# Nanobody design against ribosomal protein uL18

A tyrosine on a β-strand of the target was touched by all three CDR loops of the starting nanobody. The target was uL18, a protein of the bacterial large ribosomal subunit, and the site around this tyrosine took in several strands, their loops and an N-terminal helix.

Target sequence: MPSQKVQAKNRRHQRSIGRMHGTVDKPRLVIYRSNTAMYAQLIDDNTGKALAAASDMKMKSGTKMEKAKNVGTDLAKKALEAKITTCVFDRNGLKYHGRVKAVAEGAREGGLKF

Starting nanobody: EVQLVESGGGLVKPGGSLRLSCAASGFTVRTNVMAWFRQAPGKEREFVSAILPGGMTNYADSVKGRFTISRDNAKNSLYLQMNSLRAEDTAVYYCAADFDGDKVDSPSSYDVWGQGTLVTVSS

Structure prediction before any mutation:
Amino acid sequence: MPSQKVQAKNRRHQRSIGRMHGTVDKPRLVIYRSNTAMYAQLIDDNTGKALAAASDMKMKSGTKMEKAKNVGTDLAKKALEAKITTCVFDRNGLKYHGRVKAVAEGAREGGLKF
Amino acid sequence: EVQLVESGGGLVKPGGSLRLSCAASGFTVRTNVMAWFRQAPGKEREFVSAILPGGMTNYADSVKGRFTISRDNAKNSLYLQMNSLRAEDTAVYYCAADFDGDKVDSPSSYDVWGQGTLVTVSS
């Protein structure tokens, strides 16, 4: 029972990455979180490397929502410096609200199109 | 079949170093959140470190500056380099994988666990 659920979850995850495949020209934007931080990465799935990344681990001030929005704007700034203007947003099962939404909105305001 | 197998645990003196390995099969470490947790006798399993698919890392405060998480995508393996070991680092260390990438420091988010490798730090 647990093994079947885990294998099914693994297959769904692999299919999702295949459908949301990031490239150097249009990378996959993925958001992760921890108890203390938000993370955002632009991934080239051909190489498995992040073309840009940002987090709020070292941000000392601001609310969690403000810090999440700054993660998005920081990510977009790094992306534009690397000449990346578009991405595919992979919610990775996260609901589009709260800090996840703040990261995405910050990235759009910073110049990423998705 | 999805599996994680840890190795590299053992007895080490305080101040010493140890490198843990975790071999994955049935999925790739590159595309998933990978983590180390540990459990000391009589205590709850606690977060040690995670590495995200894009390479960003997170560490528990108690291990920052002493432990380094890494992975080798070609060998499909995860590593934990442990330096400046202390008696309180004594625990069973677990490798774990999270396919959905939710809370990277919560044990309940992880889908696959190894059976653990014992690290004892003692004189």

All interfaces were computer models, and the effects on binding were predicted from them rather than measured. Residues are numbered sequentially along each chain, with no antibody scheme.

At the start, the binder's CDR1 met the target helix around H13, and CDR2 lay over the strand residues Y39, Q41 and that tyrosine, Y32. CDR3 stretched from target K9 to N35. Each mutant was compared with the parent sequence, meaning the best design up to that point.

## 1. N58P

The CDR2 change N58P ranked better than the starting design. Asparagine had both hydrogen-bonded to target Y39 and rested against it, whereas proline kept only the packing. Its nonpolar ring may have suited the aromatic surface, or stiffened the end of the loop. N58P was carried forward.

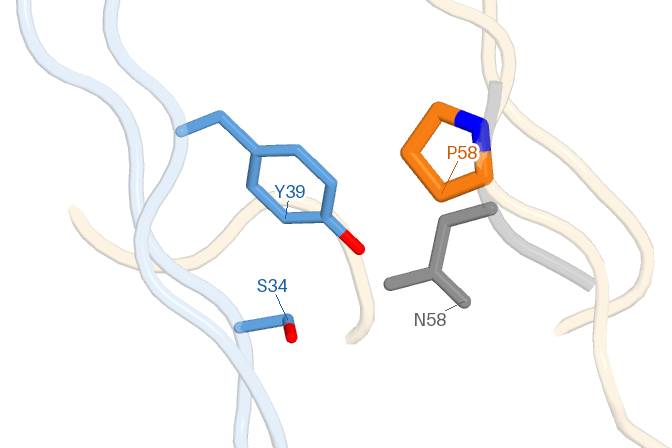
N58P beside target S34 and Y39, with the old side chain in gray, the new one in orange and target residues in blue. These views use one predicted model apiece and draw its polar contacts as dashes; the discussion ignores those that don't recur across predictions.

## 2. K103D

Reversing a CDR3 charge with K103D was computed to be unfavorable. Aspartate formed a salt bridge with target R33 in place of lysine's hydrogen bond to N35, and binder R30 lost its bond to the backbone of target D45. The new ion pair apparently did not repay those losses.

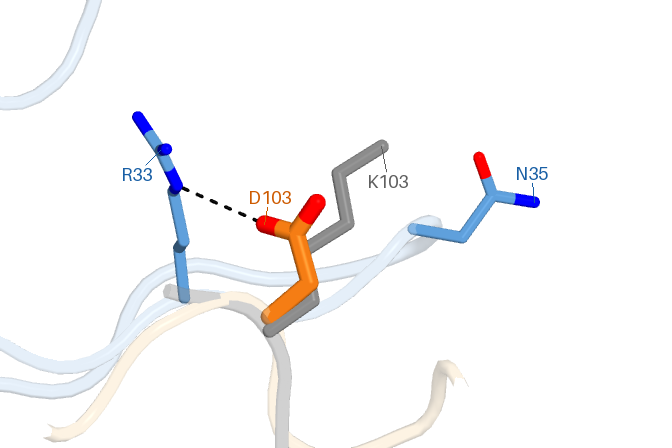
K103D with target R33 and N35.

## 3. V104A

V104A, in CDR3, ranked far worse than the parent sequence. Alanine preserved the main-chain hydrogen bond with target R33 but no longer reached Y32, where valine had packed. This suggested that nonpolar cover for the tyrosine mattered beyond the backbone pairing.

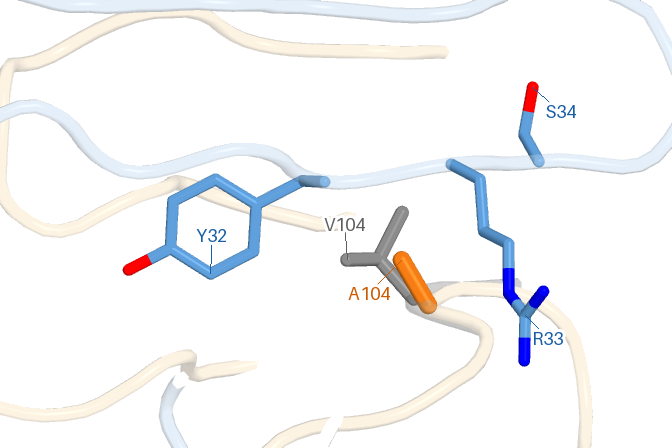
V104A with target Y32, R33 and S34.

## 4. G54E

The CDR2 mutant G54E was far inferior by the score. The glycine backbone had hydrogen-bonded to target Q41 and to the main chain of A50. With glutamate, the binder could not be placed reliably, so its contacts were unknown. Such a close approach to the strands probably left little room for a long, charged side chain.

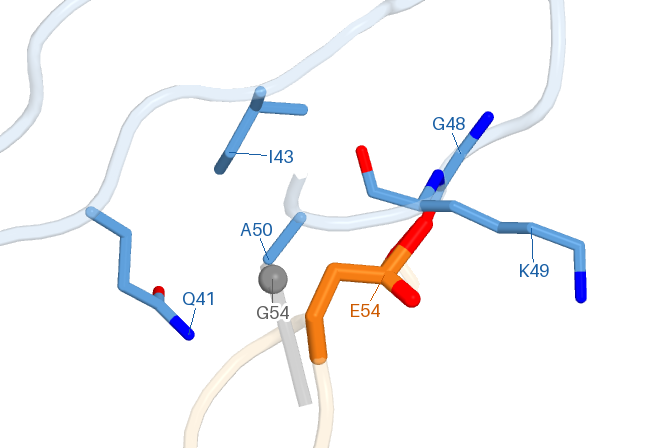
G54E with target Q41, I43, G48, K49 and A50.

## 5. P53K and D111Q

Together, P53K in CDR2 and D111Q in CDR3 ranked worse. Lysine kept proline's contact with target Y32 and added hydrogen bonds to Y32 and N92, but brought its positive charge near target R28. Glutamine lay against V6 and K9 of the target helix without aspartate's salt bridge to K9. Either the repulsion or the missing ion pair could have been responsible.

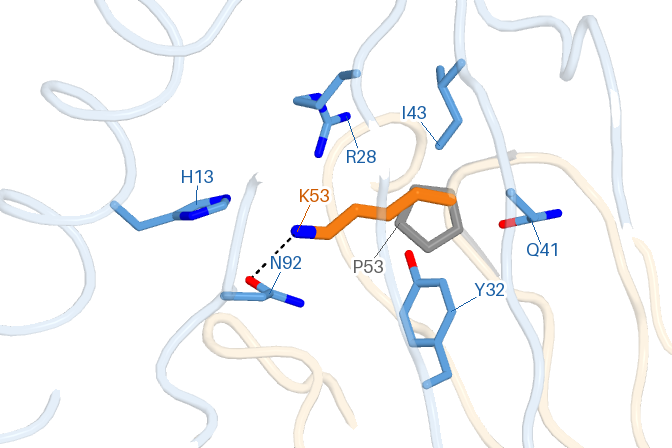
P53K among target residues including R28, Y32 and N92.

## 6. M56N

M56N, in CDR2, was computed to be strongly unfavorable. Methionine had stretched across target Y39, Q41 and A53. Asparagine packed only against Y39, though it hydrogen-bonded to Q41, and neighboring binder G55 lost its own bond to Q41. A short polar group seemed a poor substitute for a long hydrophobic one on this surface.

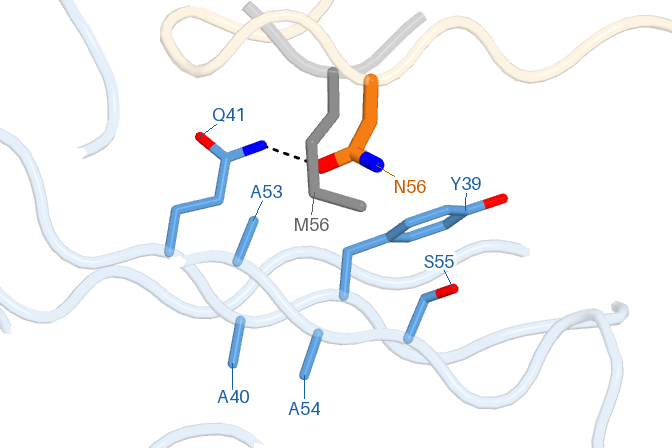
M56N with target residues including Y39, Q41 and A53.

## 7. T31S and G54E

Pairing T31S in CDR1 with G54E in CDR2 gave a mutant that ranked far worse. In the parent sequence, threonine touched target I17 and bonded to H13 through its backbone, while glycine bonded to Q41 and A50. No dependable model of the new complex emerged. G54E had done the same alone, so the effect of T31S remained unknown.

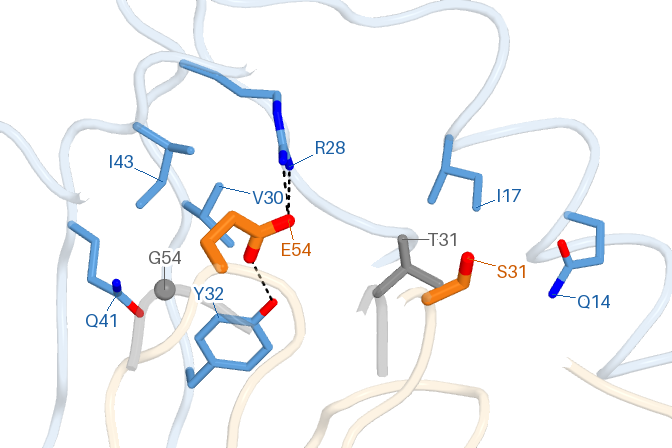
G54E and T31S with target residues including Q14, I17, Q41 and I43.

## 8. K103E

With K103E in CDR3, the design was far inferior by the score. Glutamate leaned on target R33 and gave up lysine's hydrogen bond to N35. In CDR1, binder G26, R30 and T31 also lost hydrogen bonds, to target N10, D45 and H13 respectively. Neither acid had helped at this position despite the nearby arginine, perhaps because both disturbed the fit elsewhere.

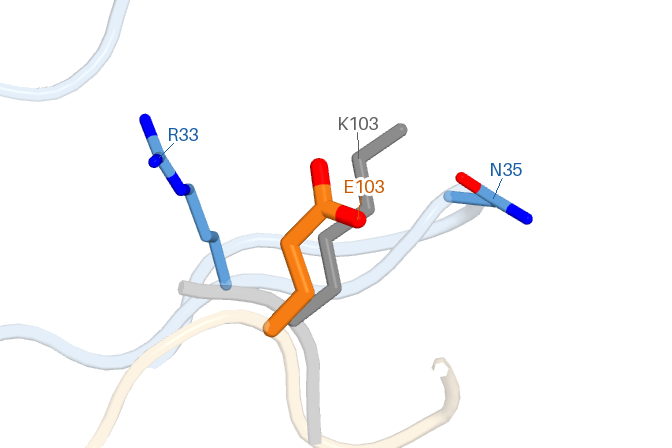
K103E with target R33 and N35.

## 9. D102W and D105S

The CDR3 double mutant D102W and D105S ranked about level with the parent sequence. Tryptophan exchanged a salt bridge to target R33 for a main-chain bond with it and packing against target Y32, R33, L94 and V100. Serine reproduced the contacts of D105 with target S34 and N35. Meanwhile, binder K103 lost its bond to N35 and sat near the like-charged R33, and binder R30 let go of target D45. Gains and losses may have cancelled, and neither change was kept.

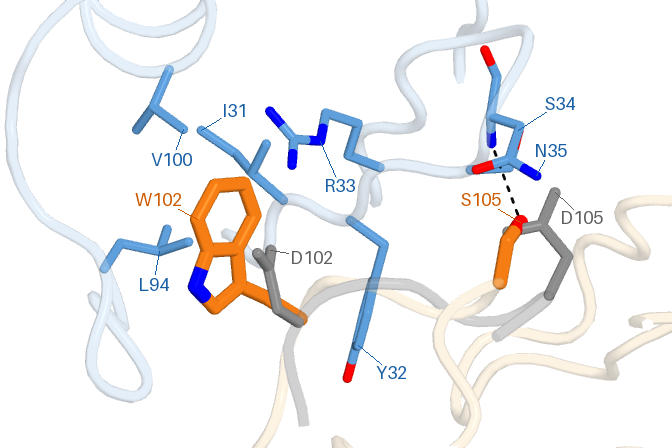
D102W and D105S with target residues including Y32, R33, N35 and L94.

## 10. F27Q

F27Q, in CDR1, ranked worse. Phenylalanine had only grazed target N10, and glutamine made no consistent contact. Although CDR3 gained some contacts, binder G26 lost its bond to N10, and binder R30 came away from target D45 and G48. The aromatic ring may have served mainly to hold CDR1 in shape.

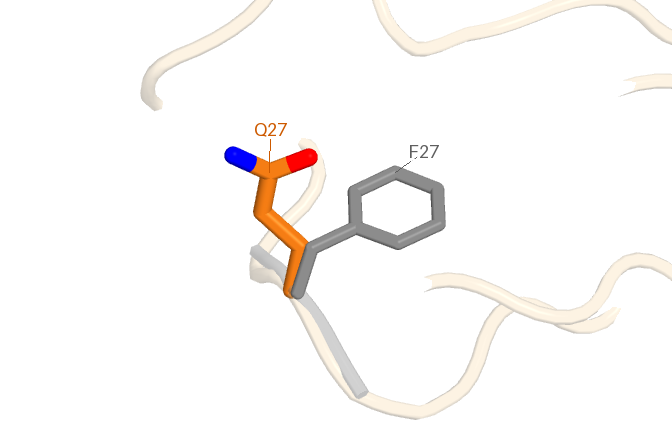
F27Q, with the old binder laid onto the new pose and no target residue near enough to draw.

## 11. P53V and V104I

The combination of P53V in CDR2 and V104I in CDR3 was superior by the score. Valine settled against target I43, whereas proline had touched Y32. Isoleucine retained the Y32 contact and the main-chain bond to target R33, and also reached S34 and Y39. Fuller hydrophobic coverage of the strands was a plausible reason, though neither change was tested alone. Both entered the parent sequence.

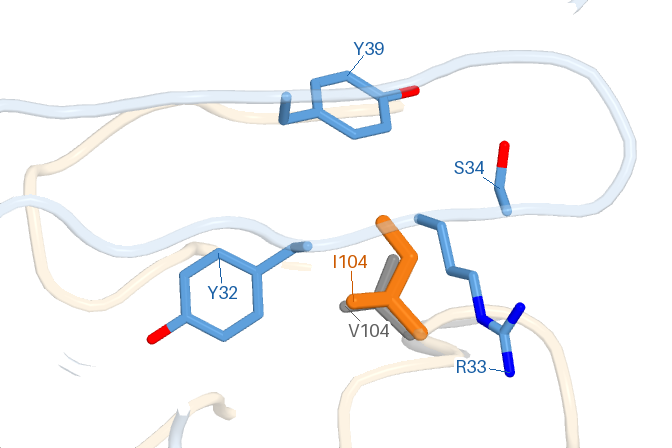
V104I with target Y32, R33, S34 and Y39.

## 12. N32G

Removing a CDR1 side chain with N32G was computed to be unfavorable. Asparagine had hydrogen-bonded to target H13, while glycine held no lasting contact. Binder V2 and D100 also lost touch with target Q7 and N92, respectively. The missing bond, and perhaps a looser loop, could explain the decline.

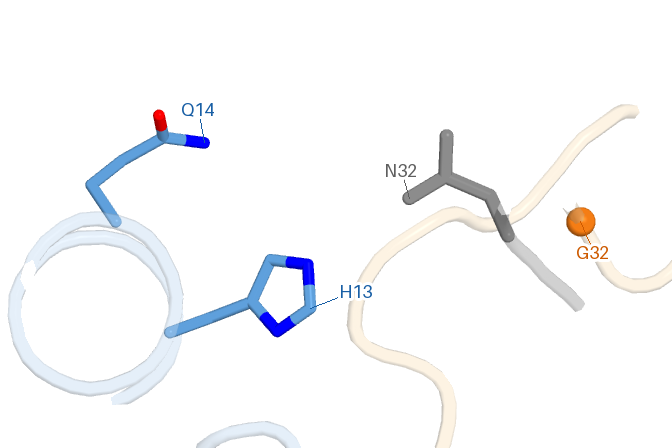
N32G with target H13 and Q14.

## 13. D100Y

The CDR3 change D100Y ranked far worse. Tyrosine lay against target K9 and H13 and kept the backbone bond to N92, but could not form aspartate's salt bridge with K9. Binder V2, G26 and T31 all lost contacts with the helix, suggesting that the bulky ring had crowded this side of the interface.

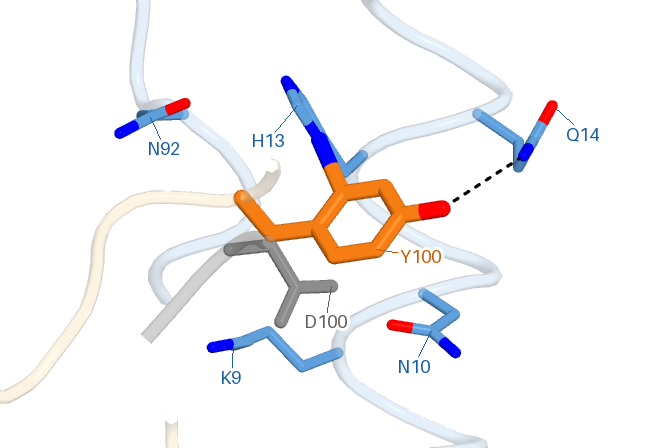
D100Y with target residues including K9, H13 and N92.

## 14. D100G

At the same position, D100G was computed to be favorable. Glycine only brushed target K9 and N92, giving up both the salt bridge and the hydrogen bond, and binder G26, R30 and F99 lost contacts too. The contacts did not explain the gain, although glycine may have eased strain in CDR3. The salt bridge was evidently dispensable, which made bulk the likelier problem with tyrosine. D100G was carried forward.

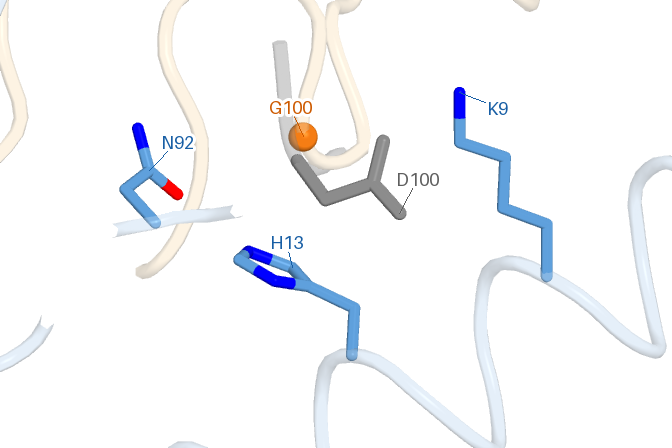
D100G with target K9, H13 and N92.

## 15. G54T and F99M

A mutant carrying G54T in CDR2 and F99M in CDR3 was inferior by the score. Threonine touched target Q41, A50 and A53 but lacked glycine's backbone hydrogen bonds. Methionine met target Y32 instead of V6, K9 and N10, where phenylalanine had rested. The binder moved on the target, and its T31 and N32 lost their bonds to Q14 and H13. Either change could have driven the movement.

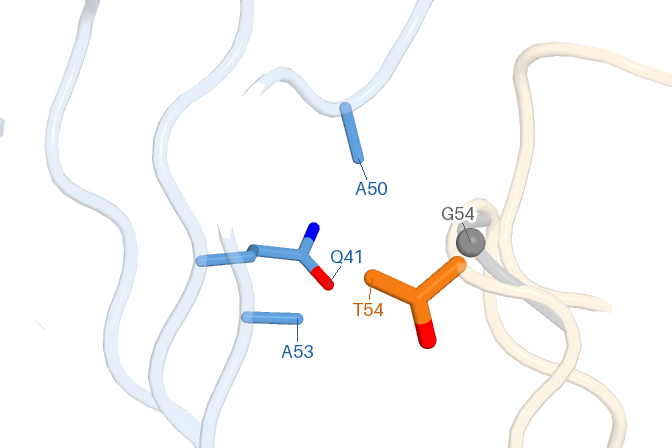
G54T with target Q41, A50 and A53, the old binder laid onto the new pose.

## 16. G101D

G101D, in CDR3, ranked worse than the parent sequence. Glycine had lightly touched target N92 and L94, and aspartate made only glancing contact with Y32. The binder repositioned, gaining contacts with target R33 and G48 but losing hydrogen bonds to Q14, H13 and Q41. Glycine possibly allowed a loop shape that aspartate could not readily adopt.

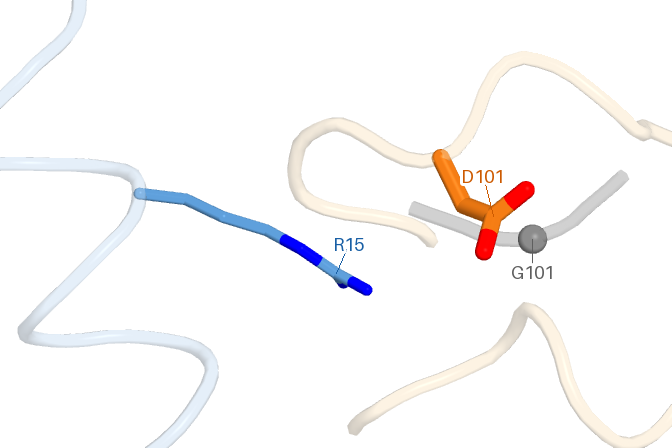
G101D with target R15.

## 17. F99K

Placing a positive charge in CDR3 with F99K was computed to be unfavorable. Phenylalanine's packing against target V6, K9 and N10 gave way to a backbone hydrogen bond with R15. The binder slid to a different position, in which its T31 and N32 lost bonds to the helix and its D111 no longer rested on K9. Lysine seemed poorly suited to a helix already rich in basic residues.

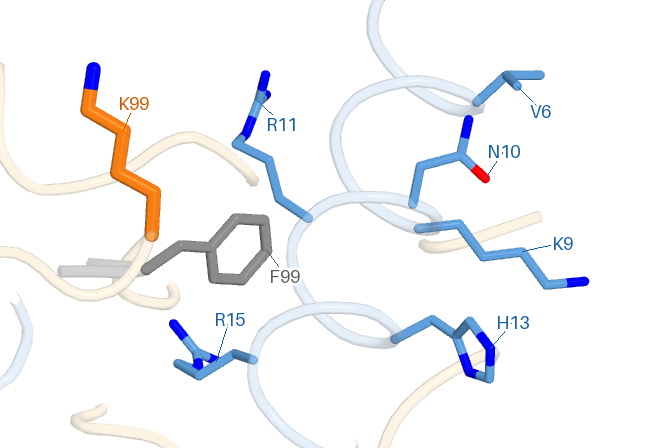
F99K with target residues including V6, K9, N10 and R15.

## 18. I104N

The CDR3 mutant I104N was far inferior by the score. Asparagine maintained the main-chain bond to target R33 but lost all of isoleucine's packing against Y32, S34 and Y39. A restored bond from binder G26 to target N10 did not compensate. As with alanine, the result pointed to a need for hydrophobic bulk here.

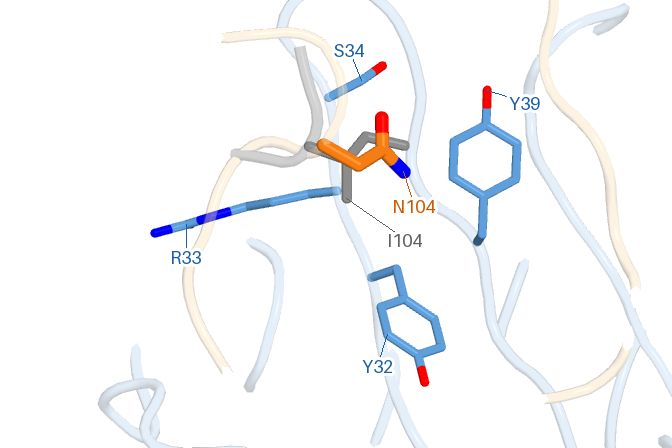
I104N with target Y32, R33, S34 and Y39.

## The final design

The best design was mutant 14, which carried P53V, N58P, D100G and V104I. It ranked far better than the starting nanobody, and its interface was predicted with confidence.

Final sequence: EVQLVESGGGLVKPGGSLRLSCAASGFTVRTNVMAWFRQAPGKEREFVSAILVGGMTPYADSVKGRFTISRDNAKNSLYLQMNSLRAEDTAVYYCAADFGGDKIDSPSSYDVWGQGTLVTVSS

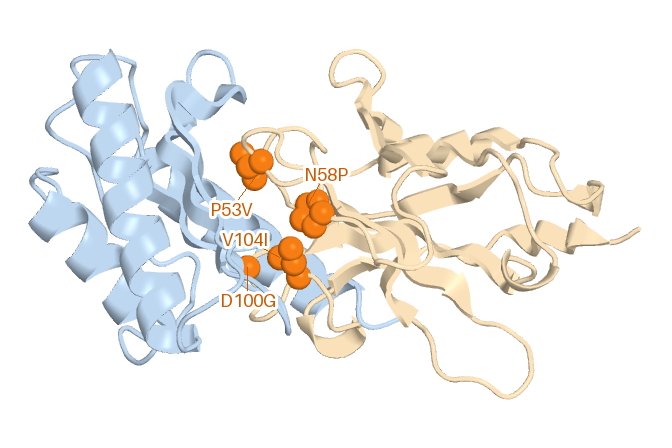
The whole final complex, with the target in pale blue, the binder in pale orange and side chains that differ from the start as orange spheres.

## What the predictions favored

On the strands, the predictions favored nonpolar cover for target Y32, Y39 and I43. The clearest preferences in the binder were a branched hydrophobic residue at 104, the long side chain of M56 and proline at 58, with V53 and I104 favored as a pair. Glycine at 54 appeared to let the backbone bond closely to target Q41 and A50.

Along the helix, the best models used binder F99 for packing, N32 for a hydrogen bond to target H13, and D111 for a salt bridge to K9. Binder F27 and the glycines at 100 and 101 were preferred despite little direct contact, probably for loop shape. Lysine at 103, bonded to target N35, outranked both acids.

The predicted choices to avoid were small or polar residues at binder position 104, a short polar one at 56, a bulky ring at 100, lysine at 99, and acids at 54, 101 or 103. Although the site was rich in positive charge, added negative charge never improved the ranking.